Q: What is the target, and where is its binding site?

A: It is an EAL domain-containing protein from Enterobacterales. The site runs along exposed strands, with neighbouring loops and part of a helix. All structures and outcomes here come from computational prediction, not from laboratory measurement.

Q: The target sequence is: PSCMAARREKERETVARSVRTAMQEGRLRIVFQPVYDIARRSLHGFECLSRFDMEPVRPPDQWFIAAHGVGLGMELELHAIRTALSSLHCFPAGLLFNVNCSPDFILSGRLQALLEEGTDVSRIVLEVTEHAAVSDYAALARALQPLRARGTRLA

The starting design, a 93-residue minibinder, is: MKKIDSLLKFNFEVDEKELPDGLKIVVKDDDVKIVNLDPAERILILAALHSIKNTDDEEEKEEGRDIMKDVLQKHVDDEKADKAIEKLIKRAR

Folding the sequences together gives this model.
């Protein structure tokens, strides 16, 4: 085992600990960015965005990338989405919420299971994140069909 | 501000704990009258003000003003809406 391999493993352990801390100690917040509908001249809804109140300071996308690199990507994604959904009741009725989710999260069934926990899925607009190229769009569409039948929108 | 098709995303963030409850726009007789905005209207006013304050782009400032005017015109006449907008922008500085 090389000195470089030992450093990489310790770095991975540090990253994994940070990601677990973000989830376990409530250091991941969801903020809501207003989205205006120009044609209707009214508030459309919000984009739900992750913010990490912890060191090291990283842009949110870098936290998800780091989490993926240590095998915690789907867990962090689950935590972020669940946190966003828990806040929807605080906002005026009729507004839509854009939620970012990965193709793998959808194909795993985790999004569907999460939304079965009591969320009004008609308030949700799914924004499927790039990627890894999606290799089977038919499978993705099939996985999403039950949610879309219940009113979930796809951006 | 970013535009995607007919949607405009504000560079403004709301926490559910920081929702603007109780926000009232004071509009007096010679300038403005008291106006009770609903929560969606309050969010739009605050988002537009934030955008105007944080840009040097005159087009973005005009868009912010247009959004505020669309909200306020449901409550007061055109002249009073313009006055209220200028007062709100001045206070945000």

How do they meet?

A: In the model, a binder strand and its adjoining loops form backbone hydrogen bonds with target Phe32, Pro34, Tyr36 and Ile38. Two binder helices cover target Tyr36, Arg41 and Leu43, while a loop reaches target Cys90 and Phe91.

Q: Binder Ser6 makes a backbone hydrogen bond with target Ile38, and binder Leu8 bonds to Tyr36 and lies against both. Does S6G+L8F hurt or help predicted binding?

A: Neither, so the starting design stays. Gly6 and Phe8 keep those contacts, probably because backbone bonds need no particular side chain and phenylalanine is still hydrophobic.

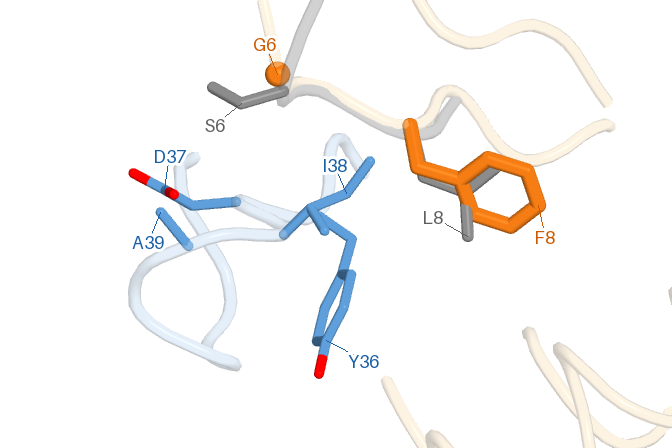
S6G+L8F near target Tyr36 and Ile38, with old side chains gray, new ones orange and target residues blue. These views use one predicted model apiece and draw its polar contacts as dashes; the text goes by what most predictions agree on, which may be fewer bonds.

Q: Binder Lys3 touches target Ile38, Leu19 rests on target Cys90 and Phe91, and Ala47 grazes target Pro34. Is K3L+L19F+A47H expected to enhance or reduce affinity?

A: It is expected to reduce it greatly. No reliable bound arrangement emerges, so there are no new contacts to read. Crowding from the larger residues at 19 and 47 is one possibility.

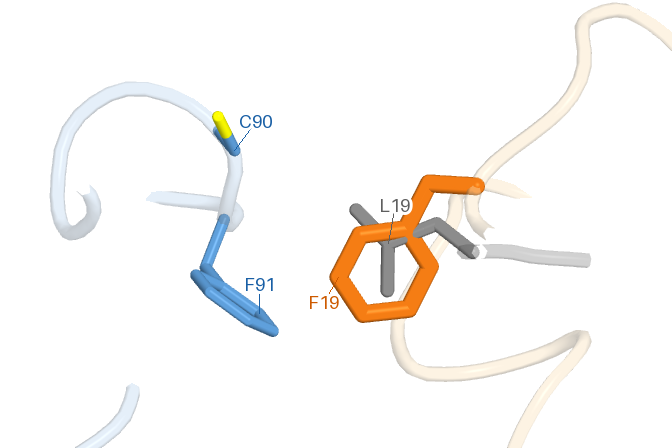
L19F with target Cys90 and Phe91.

Q: Binder Phe10 sits against target Pro34 and Tyr36, and binder Val14 pairs its backbone with target Phe32. Would F10W+V14A be preferred over the best design so far?

A: No, its predicted binding is far weaker, and the model cannot place it with confidence. Tryptophan may be too big for its spot, or alanine too small.

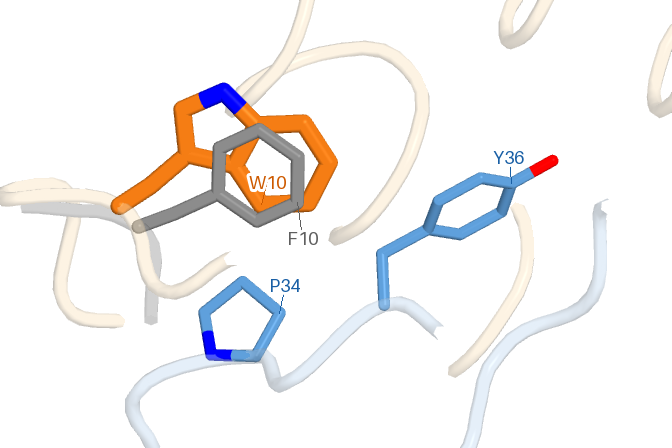
F10W with target Pro34 and Tyr36.

Q: Binder Lys9 forms a salt bridge with target Glu47, and binder Ile67 touches target Tyr36. Is K9R+I67F a better binder?

A: No, it is predicted to be much poorer. Arg9 keeps the bridge, adds another to target Glu127 and touches Val35, while Phe67 still meets Tyr36. These contacts do not explain the loss.

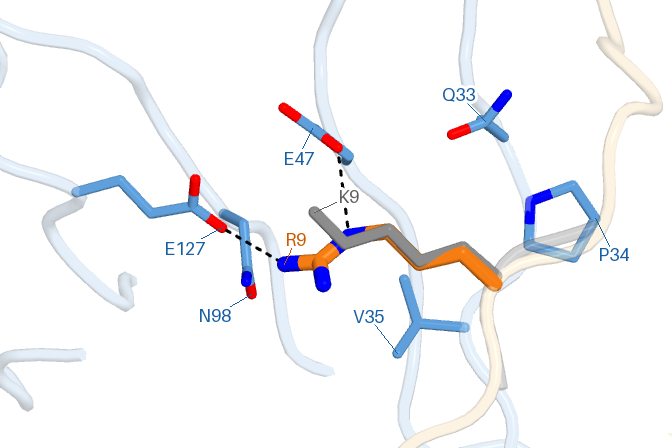
K9R with target Val35, Glu47 and Glu127.

Q: Binder Leu7 lies against target Val35, Asp37 and His44, while binder Phe12 and, faintly, Ala47 touch target Pro34. Does L7Y+F12M+A47Y make the binder less sticky?

A: Yes, much less in the prediction. Tyr7 and Met12 keep the same partners. Tyr47 presses on target Pro34 and Phe46, while binder Ile43 loses both and shifts to target Pro92. The tyrosine may be displacing its neighbour, though it is not tested alone.

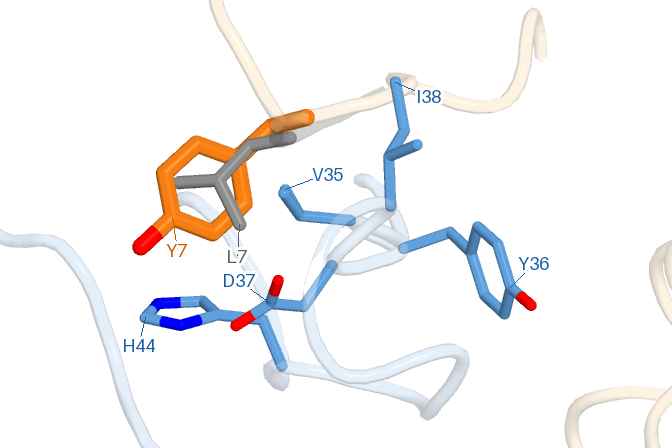
L7Y with target Val35, Asp37 and His44.

Q: Consider K3V+F12W, where binder Lys3 touches target Ile38 and binder Phe12 touches target Pro34. Does it raise, lower or preserve binding?

A: It lowers predicted binding. Both partners are retained, so the cause is unclear; the larger ring may fit the proline less well.

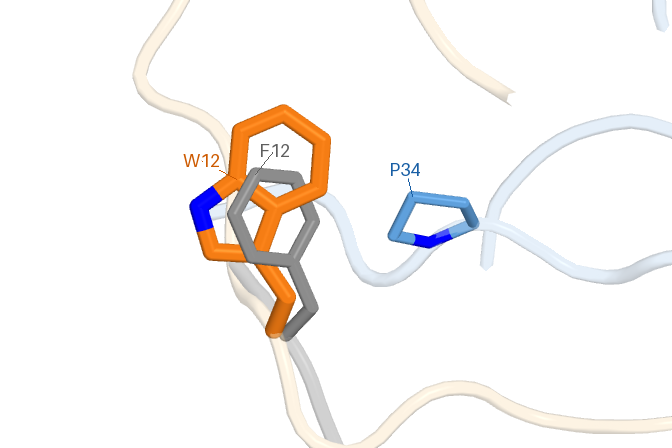
F12W with target Pro34.

Q: Binder Ser6 bonds to the backbone of target Ile38, and binder Lys9 pairs with target Glu47. Does S6D+K9F hurt or help?

A: It helps, by prediction, and becomes the best design so far. Asp6 keeps the backbone bond, Phe9 trades the salt bridge for contact with target Val35, and binder Leu44 gains target Ser42. Covering a hydrophobic patch may be worth more than that charge pair, although Asp6 could also contribute.

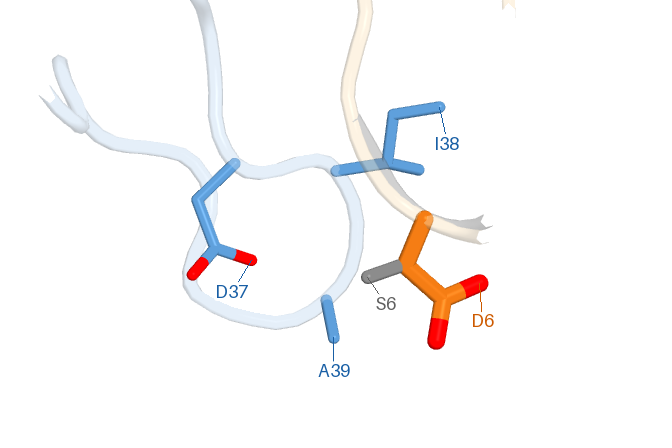
S6D with target Asp37, Ile38 and Ala39.

Q: In that design, binder Leu8 lies against target Tyr36 and Ile38, and Phe9 against target Val35. Is L8M+F9V expected to enhance or reduce affinity?

A: It is expected to do neither, and is not kept. Met8 loses packing against Tyr36 but holds the backbone bond, and Val9 touches target Val35 and Glu47. Position 9 apparently needs no aromatic ring.

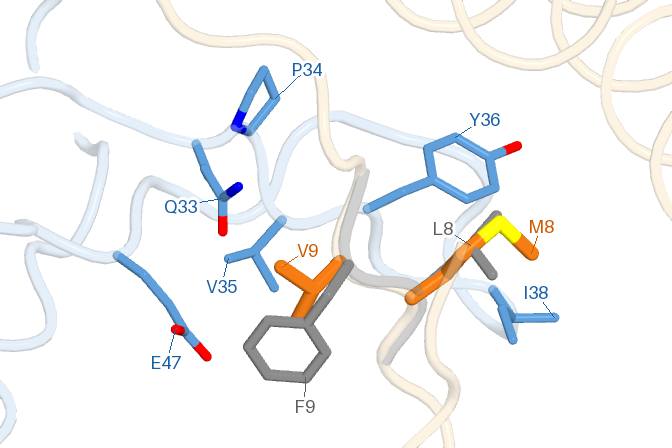
L8M+F9V with target Val35, Tyr36, Ile38 and Glu47.

Q: Binder Leu8 covers target Tyr36 and Ile38, Val14 bonds to the backbone of target Phe32, and Leu19 touches target Cys90 and Phe91. Would L8V+V14M+L19V be preferred?

A: Yes, it is predicted to bind better, and all three mutations carry forward alongside S6D+K9F. Val8 keeps its partners, Met14 adds packing against Phe32, and Val19 retains only Phe91. Binder Ala47 settles onto target Pro34, binder Asp70 packs against target Tyr36, and binder Lys74 bonds to the backbone of target Arg41. Valine's liking for strands and methionine's reach may both help, but their shares cannot be separated.

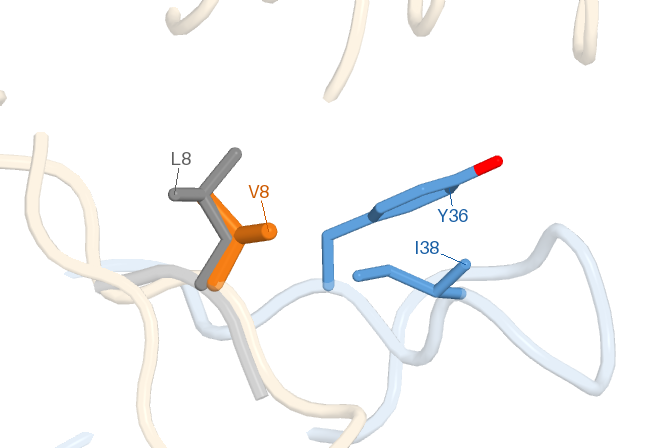
L8V with target Tyr36 and Ile38.

Q: Binder Glu16 lies against target Ser87, Cys90 and Phe91, while binder Pro20 has no consistent partner. Is E16K+P20L a better binder than the best design so far?

A: No, it is predicted to be poorer. Lys16 loses Ser87, and Leu20 reaches Cys90 and Phe91. Binder Val19 gains target Phe32 and Phe46, but Met14 stops packing on Phe32, and binder Asn11 loses its bond to target Gln33. Removing the rigid proline may rearrange the loop.

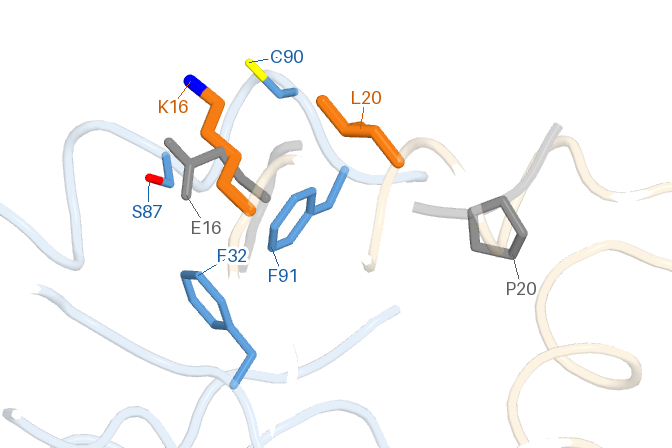
E16K+P20L with target Phe32, Ser87, Cys90 and Phe91.

Q: Binder Phe12 touches target Pro34, Glu16 meets the target helix at Ser87 and Cys90, and Leu44 contacts target Tyr36, Ser42 and Leu43. Does F12E+E16K+L44V make the binder less sticky?

A: Yes, far less by prediction, with no dependable model of the complex. Putting a charge against Pro34 and shortening the side chain at 44 could each weaken hydrophobic packing.

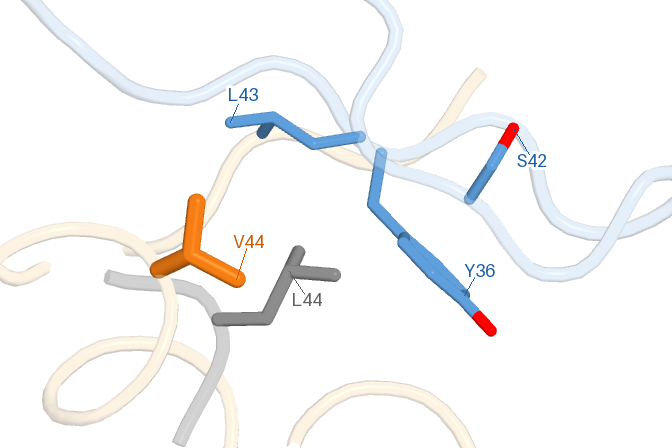
L44V with target Tyr36, Ser42 and Leu43.

Q: Consider F10M+A47M, where binder Phe10 contacts target Pro34 and Tyr36, and binder Ala47 contacts Pro34. Does it raise, lower or preserve binding?

A: It lowers predicted binding sharply. Met10 keeps Pro34 but loses Tyr36, and Met47 now touches both. A flexible chain from the helix seems a poor substitute for the ring, and position 47 may have little room.

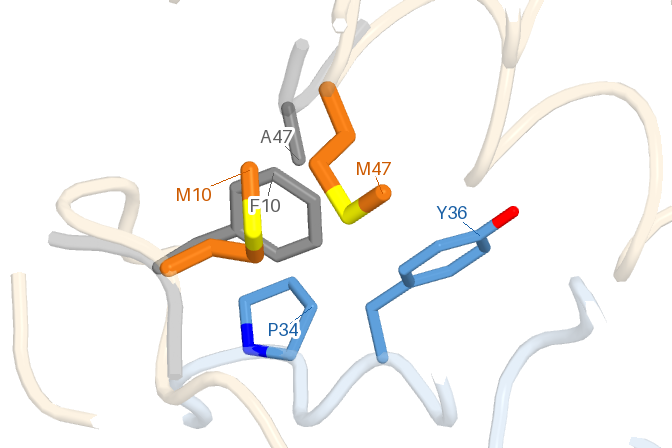
F10M+A47M with target Pro34 and Tyr36.

Q: Binder Val8 covers target Tyr36 and Ile38. Binder Asp70 hydrogen-bonds to Tyr36 and forms a salt bridge with target Arg41. Does V8W+D70E hurt or help?

A: It hurts in the prediction. Trp8 keeps its partners, and Glu70 keeps the bridge but leaves Tyr36. Binder Lys74 also loses its bond to Arg41. Two larger side chains may disturb the fit around the tyrosine.

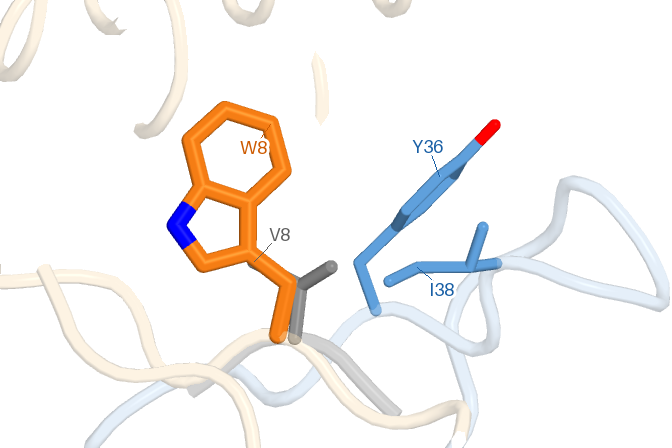
V8W with target Tyr36 and Ile38.

Q: Binder Asp6 pairs its backbone with target Ile38. Binder Phe10 does so with target Pro34, and packs against Pro34 and Tyr36. Is D6I+F10N expected to enhance or reduce affinity?

A: It is expected to reduce it greatly. Ile6 moves to target Val35, and Asn10 has only a hydrogen bond to target Gln33. Binder Asp5 now pairs with Ile38 and binder Leu7 with Tyr36, suggesting the strand slips by one residue, perhaps for want of its phenylalanine anchor.

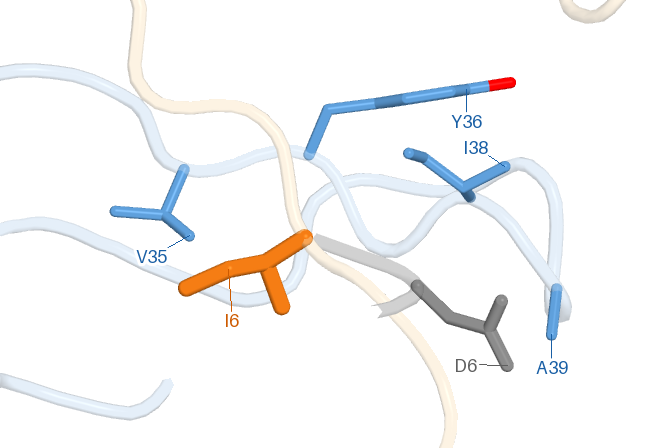
D6I with target Val35, Tyr36 and Ile38.

Q: Binder Asp6 bonds to target Ile38, Leu7 touches target Val35, Asp37 and His44, and Glu16 touches target Ser87, Cys90 and Phe91. Would D6L+L7V+E16Y be preferred?

A: No, the best design so far is predicted to bind much better. Leu6 and Tyr16 keep the same partners, but Val7 reaches only Val35. Its shorter reach is a plausible cause, though the other mutations may matter too.

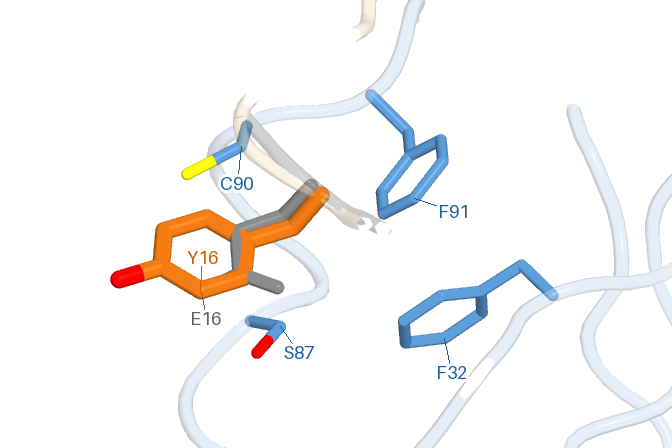
E16Y with target Ser87, Cys90 and Phe91.

Q: Binder Asn11 makes a backbone hydrogen bond to target Gln33, and binder Glu16 rests on target Ser87, Cys90 and Phe91. Is N11T+E16K a better binder?

A: No, they are on par in the prediction, so nothing changes. Thr11 and Lys16 preserve those contacts. Position 16 seems to accept either charge, which makes P20L the likelier cause of the loss with E16K+P20L.

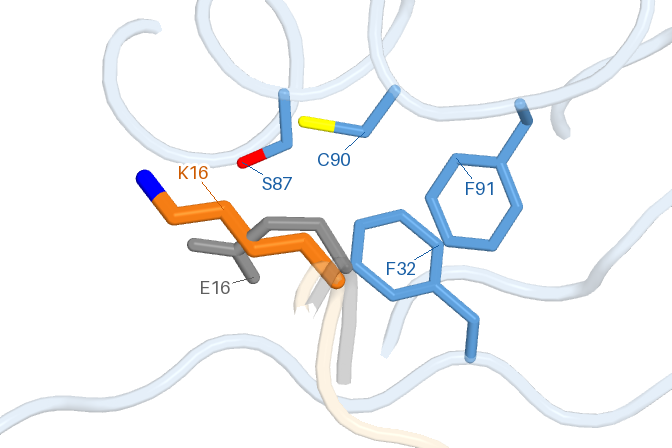
E16K with target Ser87, Cys90 and Phe91.

Q: Binder Val19 touches target Phe91, and binder Asp70 holds target Tyr36 and Arg41 through polar bonds and packing. Does V19I+D70V make the binder less sticky?

A: No, it is predicted to be equally sticky, and is not adopted. Ile19 keeps Phe91, Val70 merely rests against Arg41, and binder Glu16 gains a hydrogen bond to target Ser87. Asp70's polar bonds appear dispensable, unless the other changes compensate.

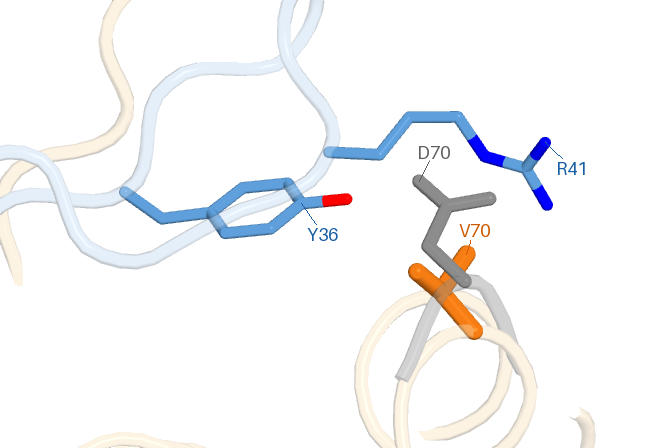
D70V with target Tyr36 and Arg41.

Q: Which design is best overall?

A: The one carrying S6D+L8V+K9F+V14M+L19V, which has a confidently modelled interface and is predicted to bind far better than the start. Its sequence is: MKKIDDLVFFNFEMDEKEVPDGLKIVVKDDDVKIVNLDPAERILILAALHSIKNTDDEEEKEEGRDIMKDVLQKHVDDEKADKAIEKLIKRAR

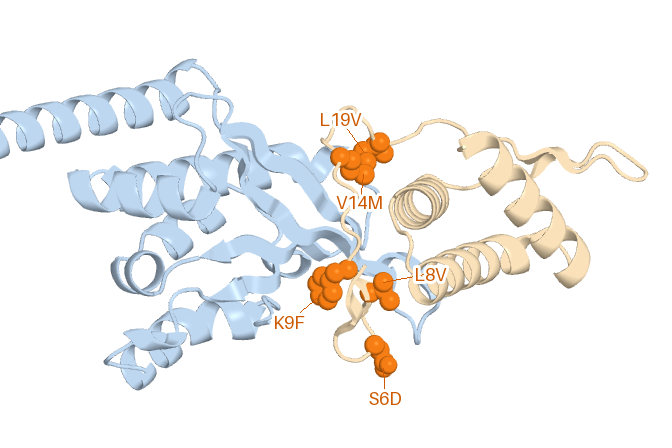
The whole final complex, with the target pale blue, the binder pale orange and side chains that differ from the start as orange spheres.

Q: What does this target want from a binder?

A: The predictions favor backbone pairing from binder positions 6, 8, 10 and 14 to target Ile38, Tyr36, Pro34 and Phe32, reinforced by hydrophobic side chains. They favor phenylalanine at binder 10 and 12 around target Pro34, leucine at 7, a modest hydrophobe such as valine at 8, a nonpolar residue at 9 over target Val35, methionine at 14 against Phe32, and valine or isoleucine at 19 against Phe91. On the binder's helices, the best design keeps Ile43, Leu44 and Ile67 over target Pro34, Tyr36 and Leu43, with a small Ala47. Charge at binder 16 and 70 seems to matter less.

They disfavor replacing binder Phe10, Phe12 or Pro20, enlarging Ala47, shortening Leu7 or Leu44, and placing tryptophan at 8 or a large hydrophobe at 6. Since every mutant combines changes, these preferences are inferences, best supported at positions 10, 12 and 47, where each of several substitutions accompanies a predicted loss.